Editing a minibinder against a DUF2294 family protein

The starting design is a helical minibinder of 85 residues, set against a DUF2294 family protein from an Anaerolineales bacterium.

Target sequence: MGDELVLADDVLTAVAADVLSAWQRNHGTENGRAHTVVGPEEIVVVIEDAFSRGELALAAQQPDDPLFARYVQQLLQHVCTEQRARLAVATGRPVVSTGVTTDPAAGWAICFFKLGKR

Starting binder sequence: MTEKELKKILLFAVELVKERAEKYGKSQEEVLKENKGSPYAETLKFRIKNFIKGLAESEEEIEEYIKEFLEFLKENFKEIYELIN

Predicted complex (target, then binder):
């Protein structure tokens, strides 16, 4: 069992649900589904079908639009930051960094959390 | 903000209204009329503000850009202006 992160399935499900709910609330949609992937010191939450039809329509009309890309990245970063405290409680480890990536064409929004030592 | 940026923010707002209209089987005009003072209007305003934040470097710029956009709306799409202001 070393220093590797081990979490119960119900904790993983709750983390995914909480991140998804925060995304939907800040995004103003009910779209999406999420799951959690756990590494030795990492938690990754993947949100699928993350974008609304209106957002996909906007993205399709102007695929190289930096404003839309900044909007989605800023929104997801806010979501990840908002969730740091909950993850620290759920895992018993501090969240030492966060990262985000999105692929609107593929419908993904991904939150990355790096955990520190207990 | 440039006129190109203002038009892009307007396009975002219009696409969100279209989205709502499609979801509830209503015309865009019906969405705009029926939702004055509603939670949808607050959500639309919130999403527009977040979109504008992508242009800004500070909280002061965000407020200034929102003001510029509202003036642009008043002249270019009064019904959305009335819905979110």
């Amino acid at each position: 069992m070393g220093d590797e992160l081990v979490l119960a399935d119900d904790v993983l499900t709750a983390v995914a649900a909480d991140v998804l709910s925060a995304w939907q609330r800040n995004h103003g949609t009910e779209n999406g589904r999420a799951h959690t992937v756990v590494g030795p010191e990492e938690i990754v939450v993947v949100i699928e079908d993350a974008f609304s039809r209106g957002e996909l329509a906007l993205a399709a009309q102007q695929p190289d639009d930096p404003l839309f890309a900044r909007y989605v990245q800023q929104l997801l970063q806010h979501v990840c930051t908002e969730q740091r405290a909950r993850l620290a409680v759920a895992t018993g480890r501090p969240v030492v960094s966060t990262g985000v990536t999105t692929d609107p064409a593929a419908g993904w929004a991904i939150c990355f959390f790096k955990l520190g030592k207990r | 903000m440039t006129e190109k940026e203002l038009k892009k923010i307007l396009l975002f707002a219009v696409e969100l209204v279209k989205e709502r209209a499609e979801k509830y089987g209503k015309s865009q005009e019906e969405v705009l009329k029926e939702n004055k003072g509603s939670p949808y209007a607050e959500t639309l305003k919130f999403r527009i503000k977040n979109f504008i934040k992508g242009l800004a470097e500070s909280e002061e710029e965000i407020e200034e850009y929102i003001k510029e956009f509202l003036e642009f709306l008043k002249e270019n799409f009064k019904e959305i202006y009335e819905l979110i202001n």

The binder docks through its first and third helices. Its Leu11, Phe12, Phe51 and Leu55 cover a hydrophobic patch formed by the target's Leu58, Leu67, Phe68 and Tyr71, while its Lys8, Glu15, Glu19, Glu22 and Arg47 make polar contacts nearby. Every structure and outcome here comes from computation, with nothing measured. Each mutant of the binder is compared with the parent sequence, the best design up to that point.

What do F12Y and R47Q do together? The mutant ranks lower and has no reliable pose. In the parent sequence, Phe12 rests on the target's Leu58, while Arg47 forms a salt bridge with the target's Glu55 and hydrogen bonds to its Ser52 and His27 backbone. Glutamine lacks arginine's charge and reach, but the added tyrosine hydroxyl could also be responsible.

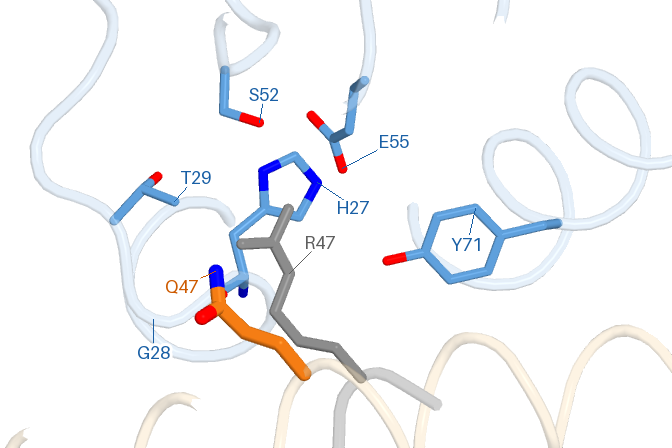
R47Q near the target's His27, Ser52 and Glu55, with the old side chain gray, the new one orange and target residues blue. Here and below, any dashes link polar atoms that lie close in one sampled model; the text goes by what most predictions agree on, which may be fewer bonds.

How does E19N fare with L55I? The pair is predicted to be damaging, leaving the docking uncertain. The binder's Glu19 hydrogen bonds to the target's Ser52 and Gly54 backbone, and its Leu55 touches the target's Leu67. Asparagine is shorter and neutral, and isoleucine branches closer to the backbone, so either might disturb the fit.

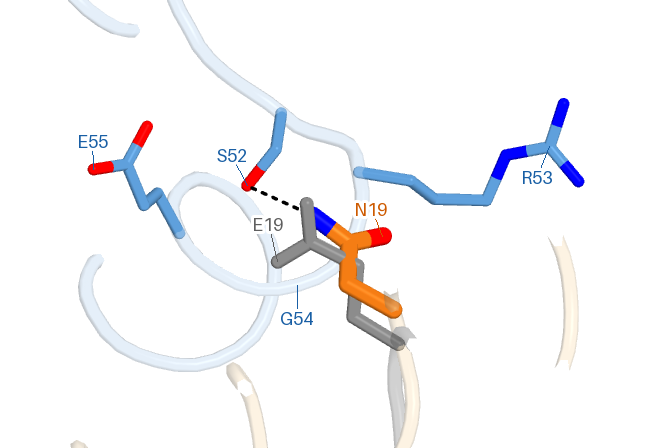
E19N beside the target's Ser52, Arg53 and Gly54.

What follows from R47F and G54V? The modelled interaction gets weaker, with no dependable placement. Phenylalanine cannot make Arg47's polar contacts. The binder's Gly54 only grazes the target's Leu67, Arg70 and Gln74, and valine there adds branched bulk that helices tend to dislike. The two effects cannot be separated.

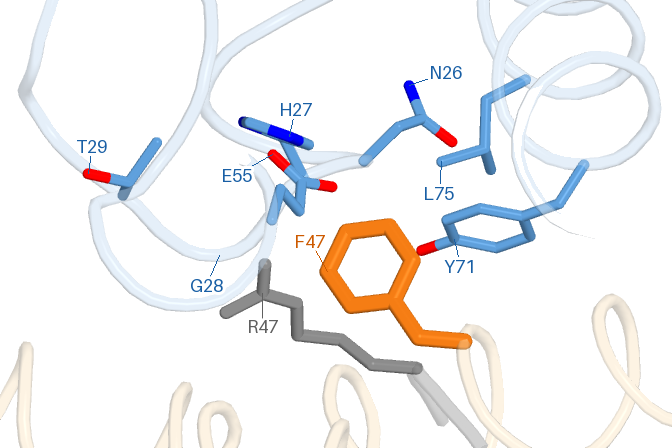
R47F with the target's His27, Gly28, Glu55 and Tyr71.

And E15T with R47N? This mutant ranks lower and is not placed with confidence. The binder's Glu15 lies against the target's Gly54 and hydrogen bonds to its Gln61. Both replacements are shorter and uncharged, so they may fall short of the original partners.

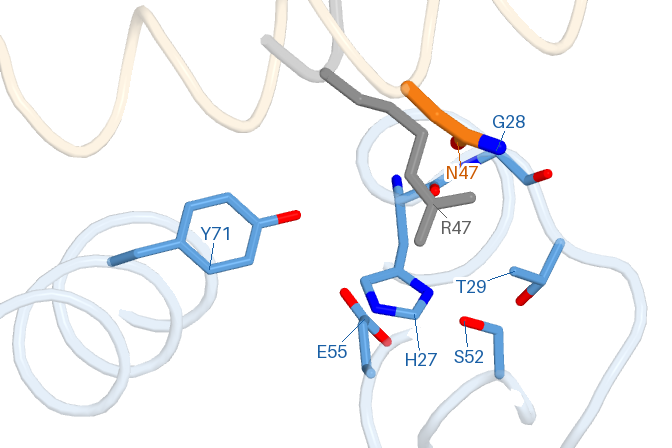
R47N near the target's His27, Ser52 and Glu55.

What happens with E19Q and N50A? Together they are predicted to be damaging, and no clear pose emerges. Glutamine keeps Glu19's length but drops its charge, while alanine trims away much of the binder's Asn50, which leans on the target's Tyr71. Either loss could matter.

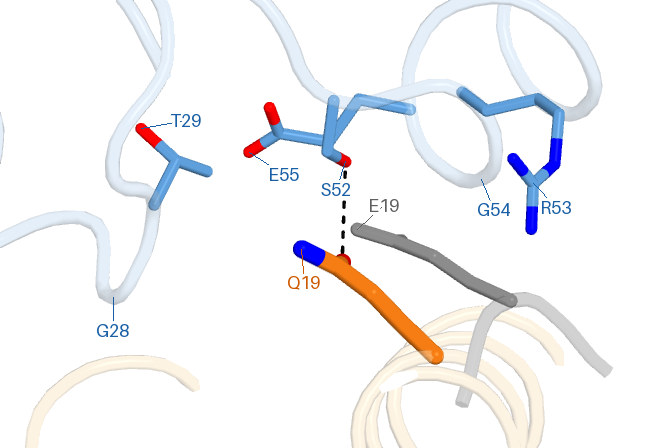
E19Q beside the target's Ser52, Arg53 and Gly54.

Where do E22I and N50D leave the design? It ranks lower, with its position on the target unresolved. Isoleucine cannot keep the salt bridge from the binder's Glu22 to the target's Arg53, and aspartate introduces a charge where Asn50 met the target's Tyr71 ring. Both are plausible costs.

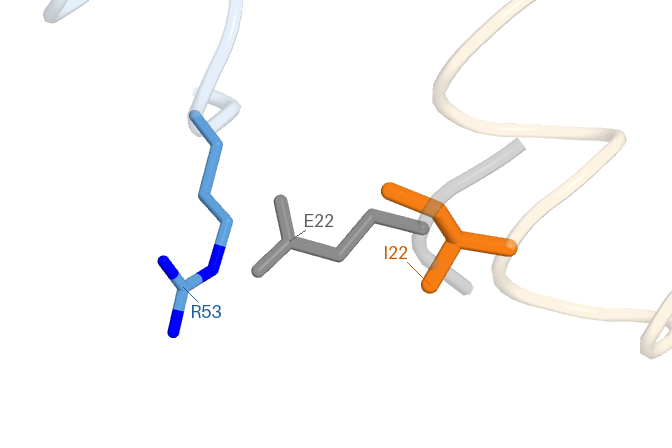
E22I next to the target's Arg53.

What about F12I with F51Y? The modelled interaction gets weaker and the pose is unreliable. The binder's Phe12 touches the target's Leu58, and its Phe51 nestles among the target's Leu58, Leu67, Phe68 and Tyr71. One edit removes a ring and the other adds a hydroxyl to one, and this mutant alone cannot say which matters.

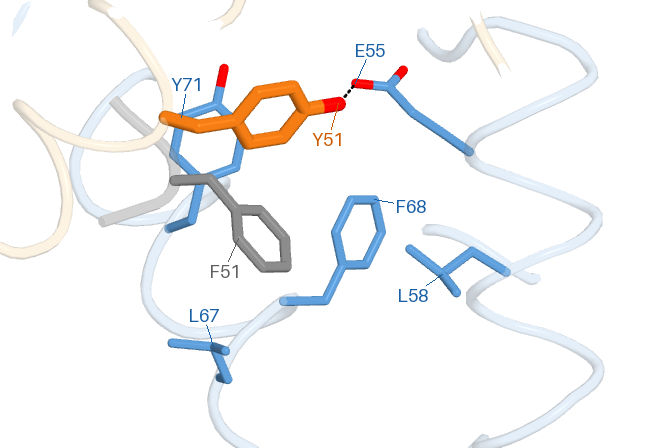
F51Y among the target's Leu58, Leu67, Phe68 and Tyr71.

How do E19R and R47S turn out? They are predicted to be damaging, with no trustworthy docking. The first reverses a charge near the target's Arg53, and the second removes the binder's salt bridge to the target's Glu55. An electrostatic mismatch is one possible reading.

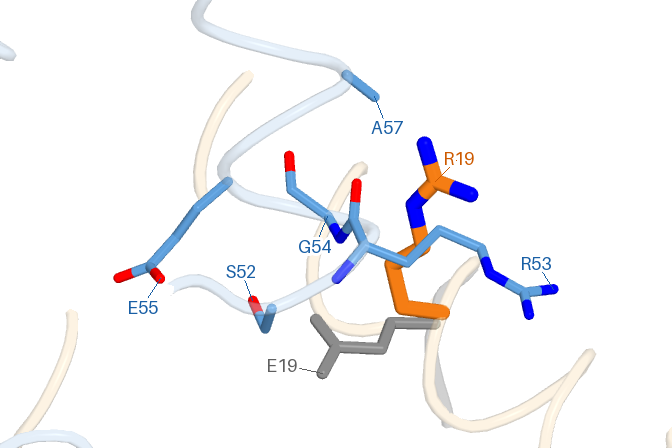
E19R near the target's Ser52, Arg53 and Glu55, with the mutant laid onto the parent's pose.

What does F46Q do alone? It ranks lower, without a settled pose, so the starting design remains the parent sequence. The binder's Phe46 rests against the target's Asn26. Removing the ring is costly in this sequence, though that contact alone does not show why.

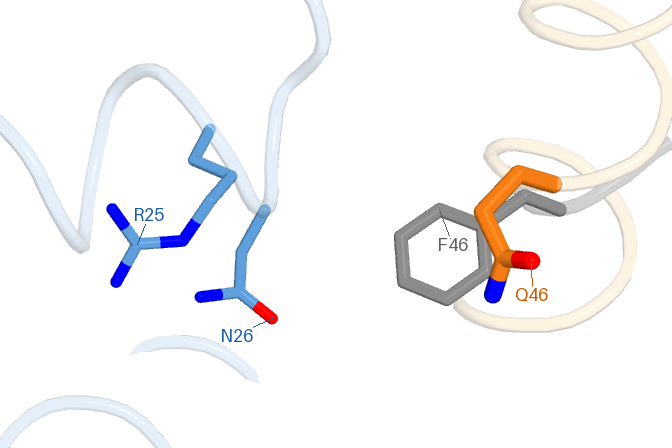
F46Q beside the target's Arg25 and Asn26.

And F51Y alone? It is predicted to be advantageous and enters the parent sequence. Tyr51 keeps phenylalanine's contacts with the target's Leu58, Leu67, Phe68 and Tyr71, while the binder's Lys8 stops pressing against the target's Gln62. No new hydrogen bond appears, so the contacts leave the gain unexplained. The result suggests that F12I, or the combination, caused the earlier drop.

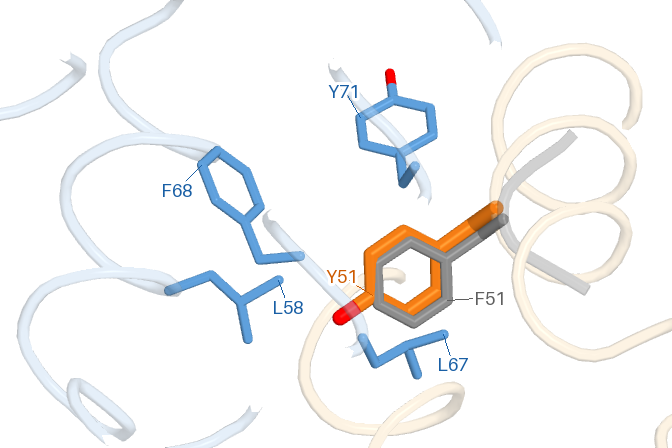
F51Y against the target's Leu58, Leu67, Phe68 and Tyr71.

What comes of E42P with G54A? The modelled interaction gets stronger, and both edits are carried forward. Where glycine hardly reached the target, the binder's Ala54 sits against the target's Arg70 and Tyr71, and its backbone hydrogen bonds to that arginine. Alanine may fill a small gap while steadying the helix. Loop position 42 has no lasting target contact before or after, but proline could stiffen the loop, so neither edit gets sole credit.

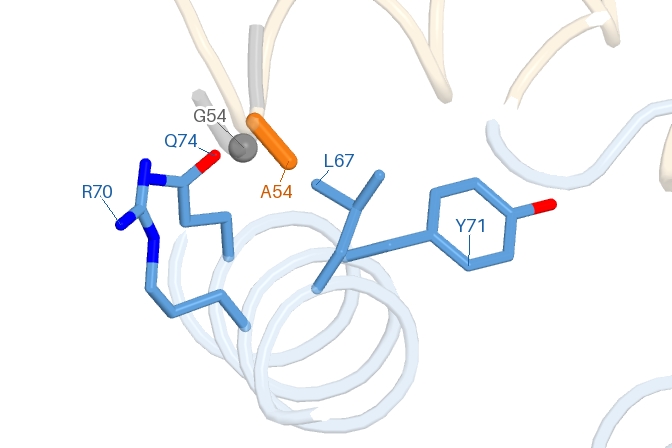
G54A near the target's Leu67, Arg70, Tyr71 and Gln74.

What is the effect of Y51Q and A54L? The mutant ranks far lower, lacks a credible pose and is set aside. Glutamine replaces the binder's ring in the hydrophobic patch with a polar chain, and leucine may be too large for the space Ala54 occupies against the target's Arg70 and Tyr71. Crowding would also fit the earlier valine mutant, though neither bulky residue is tried alone.

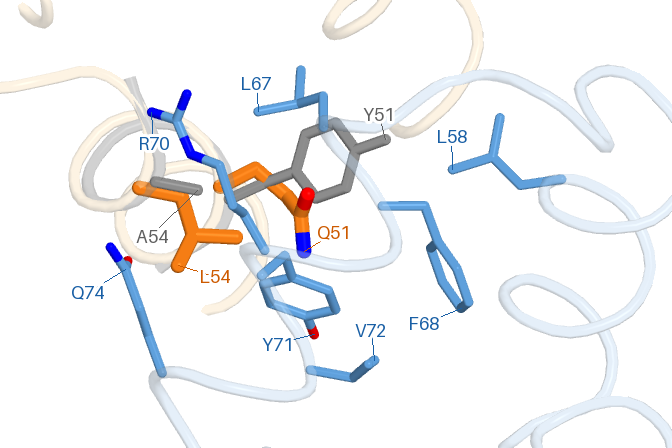
A54L and Y51Q near the target's Leu67, Phe68, Arg70 and Tyr71, with the mutant laid onto the parent's pose.

How does E15D do alongside K23I? The pair is predicted to be tolerated, ranking about the same, and is not kept. The pose shifts. Glu15 touched the target's Gly54 and Leu58 and hydrogen bonded to its Gln61. Asp15 still touches Gly54 but bonds to the target's Ser52 and Glu55 backbone, close to that glutamate's like charge. Position 23 only brushes the target's Glu30 either way.

Elsewhere, the binder's Phe12 gains the target's Ala59 and Phe68, and its Arg20 bonds to the target's Gly28 backbone, while its Glu19 lets go of the target's Ser52 and Gly54. Gains and losses may cancel.

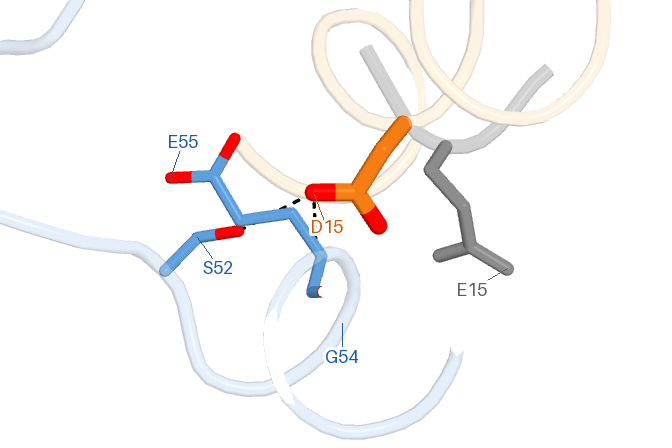
E15D near the target's Ser52, Gly54 and Glu55, with the old binder laid onto the new pose.

What does E79L do? It is predicted to be severely damaging, and the docking becomes uncertain. Glu79, in the binder's fifth helix, has no persistent target contact, so the interface offers no explanation. An effect on the binder's own fold is possible.

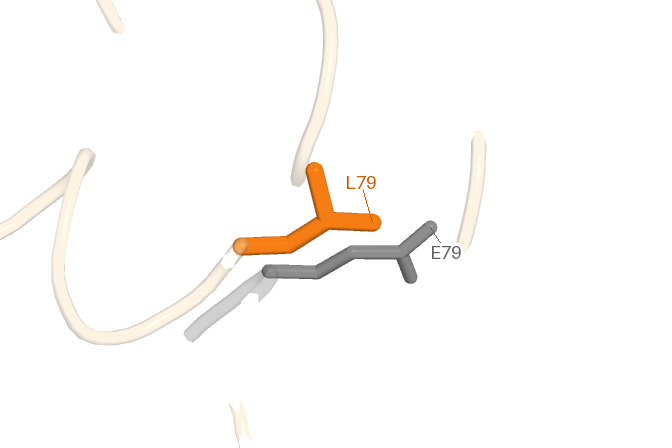
E79L, with the mutant laid onto the parent's pose and no target residue close enough to draw.

What happens when E5D accompanies F46Q? The mutant ranks higher and becomes the parent sequence. Position 5 stays clear of the target, and Gln46 gives up the ring's contact with the target's Asn26. As the pose shifts, the binder's Phe12 gains the target's Ala59, Leu67 and Phe68, while its Glu15 and Glu19 lose their hydrogen bonds. Fuller burial of Phe12 may outweigh those losses. Since F46Q alone ranked lower in the starting design, its effect seems to depend on E5D or the edits kept since.

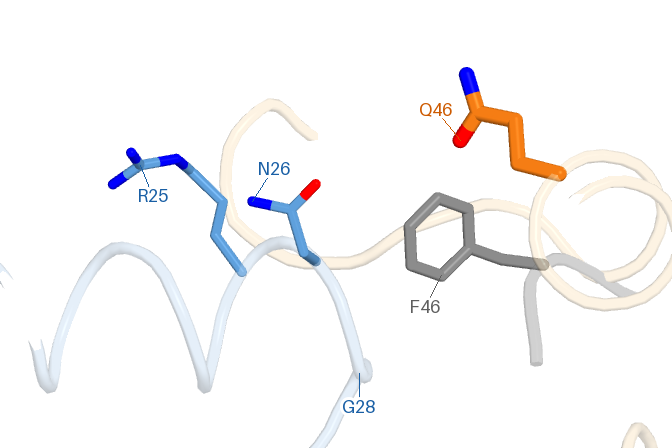
F46Q near the target's Arg25, Asn26 and Gly28.

And E15N with K53R? The modelled interaction gets much weaker, with no firm pose, and the parent sequence stands. The binder's Glu15 lies against the target's Gly54 and Glu55, and its Lys53 just skims the target's Gln74. Asparagine is shorter and neutral, and arginine is bulkier than lysine, but these modest contacts do not explain so large a drop.

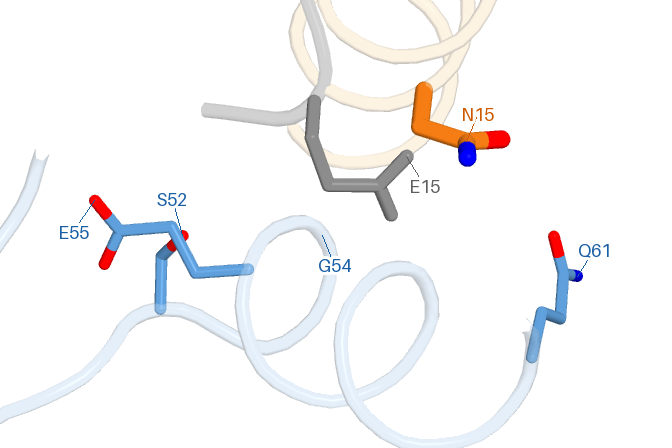
E15N near the target's Ser52, Gly54, Glu55 and Gln61.

The best design overall carries E5D, E42P, F46Q, F51Y and G54A. It ranks far higher than the start, and its interface is predicted with confidence.

Final binder sequence: MTEKDLKKILLFAVELVKERAEKYGKSQEEVLKENKGSPYAPTLKQRIKNYIKALAESEEEIEEYIKEFLEFLKENFKEIYELIN

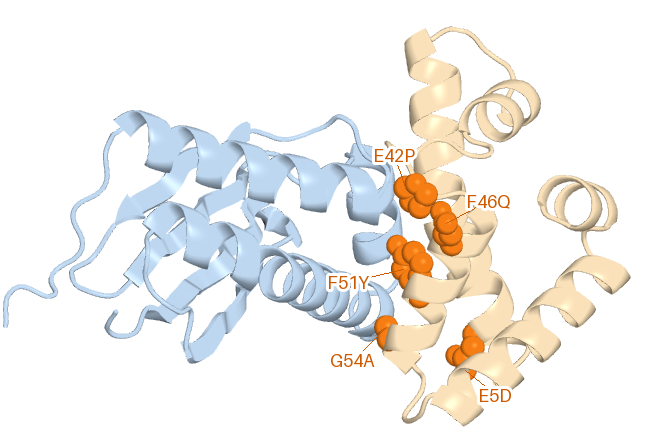
The final complex, with the target pale blue, the binder pale orange and side chains that differ from the start as orange spheres.

The predictions favor a binder that covers the target's Leu58, Ala59, Leu67, Phe68 and Tyr71 with aromatic rings at positions 12 and 51, supported by Asn50 and Leu55. They favor a small residue, alanine, at binder position 54 against the target's Arg70 and Tyr71. Around this core, the binder's Lys8 pairs with the target's Asp65, and its Arg20, Lys23 and Tyr24 meet the target's Glu30. Binder Leu16 and Pro42 lie against the target's His27 and Gly28, and an acidic residue at binder position 15 sits by the target's Gly54 and Glu55.

The predictions argue against bulk at binder position 54, losing the ring at 12 or 51, and neutral replacements at 15, although all that evidence comes from paired edits. Every pair that replaced the binder's Glu19 or Arg47 also ranks lower, yet neither residue is a main contact in the final pose. Leucine at binder position 79 is disfavored even though it lies away from the interface.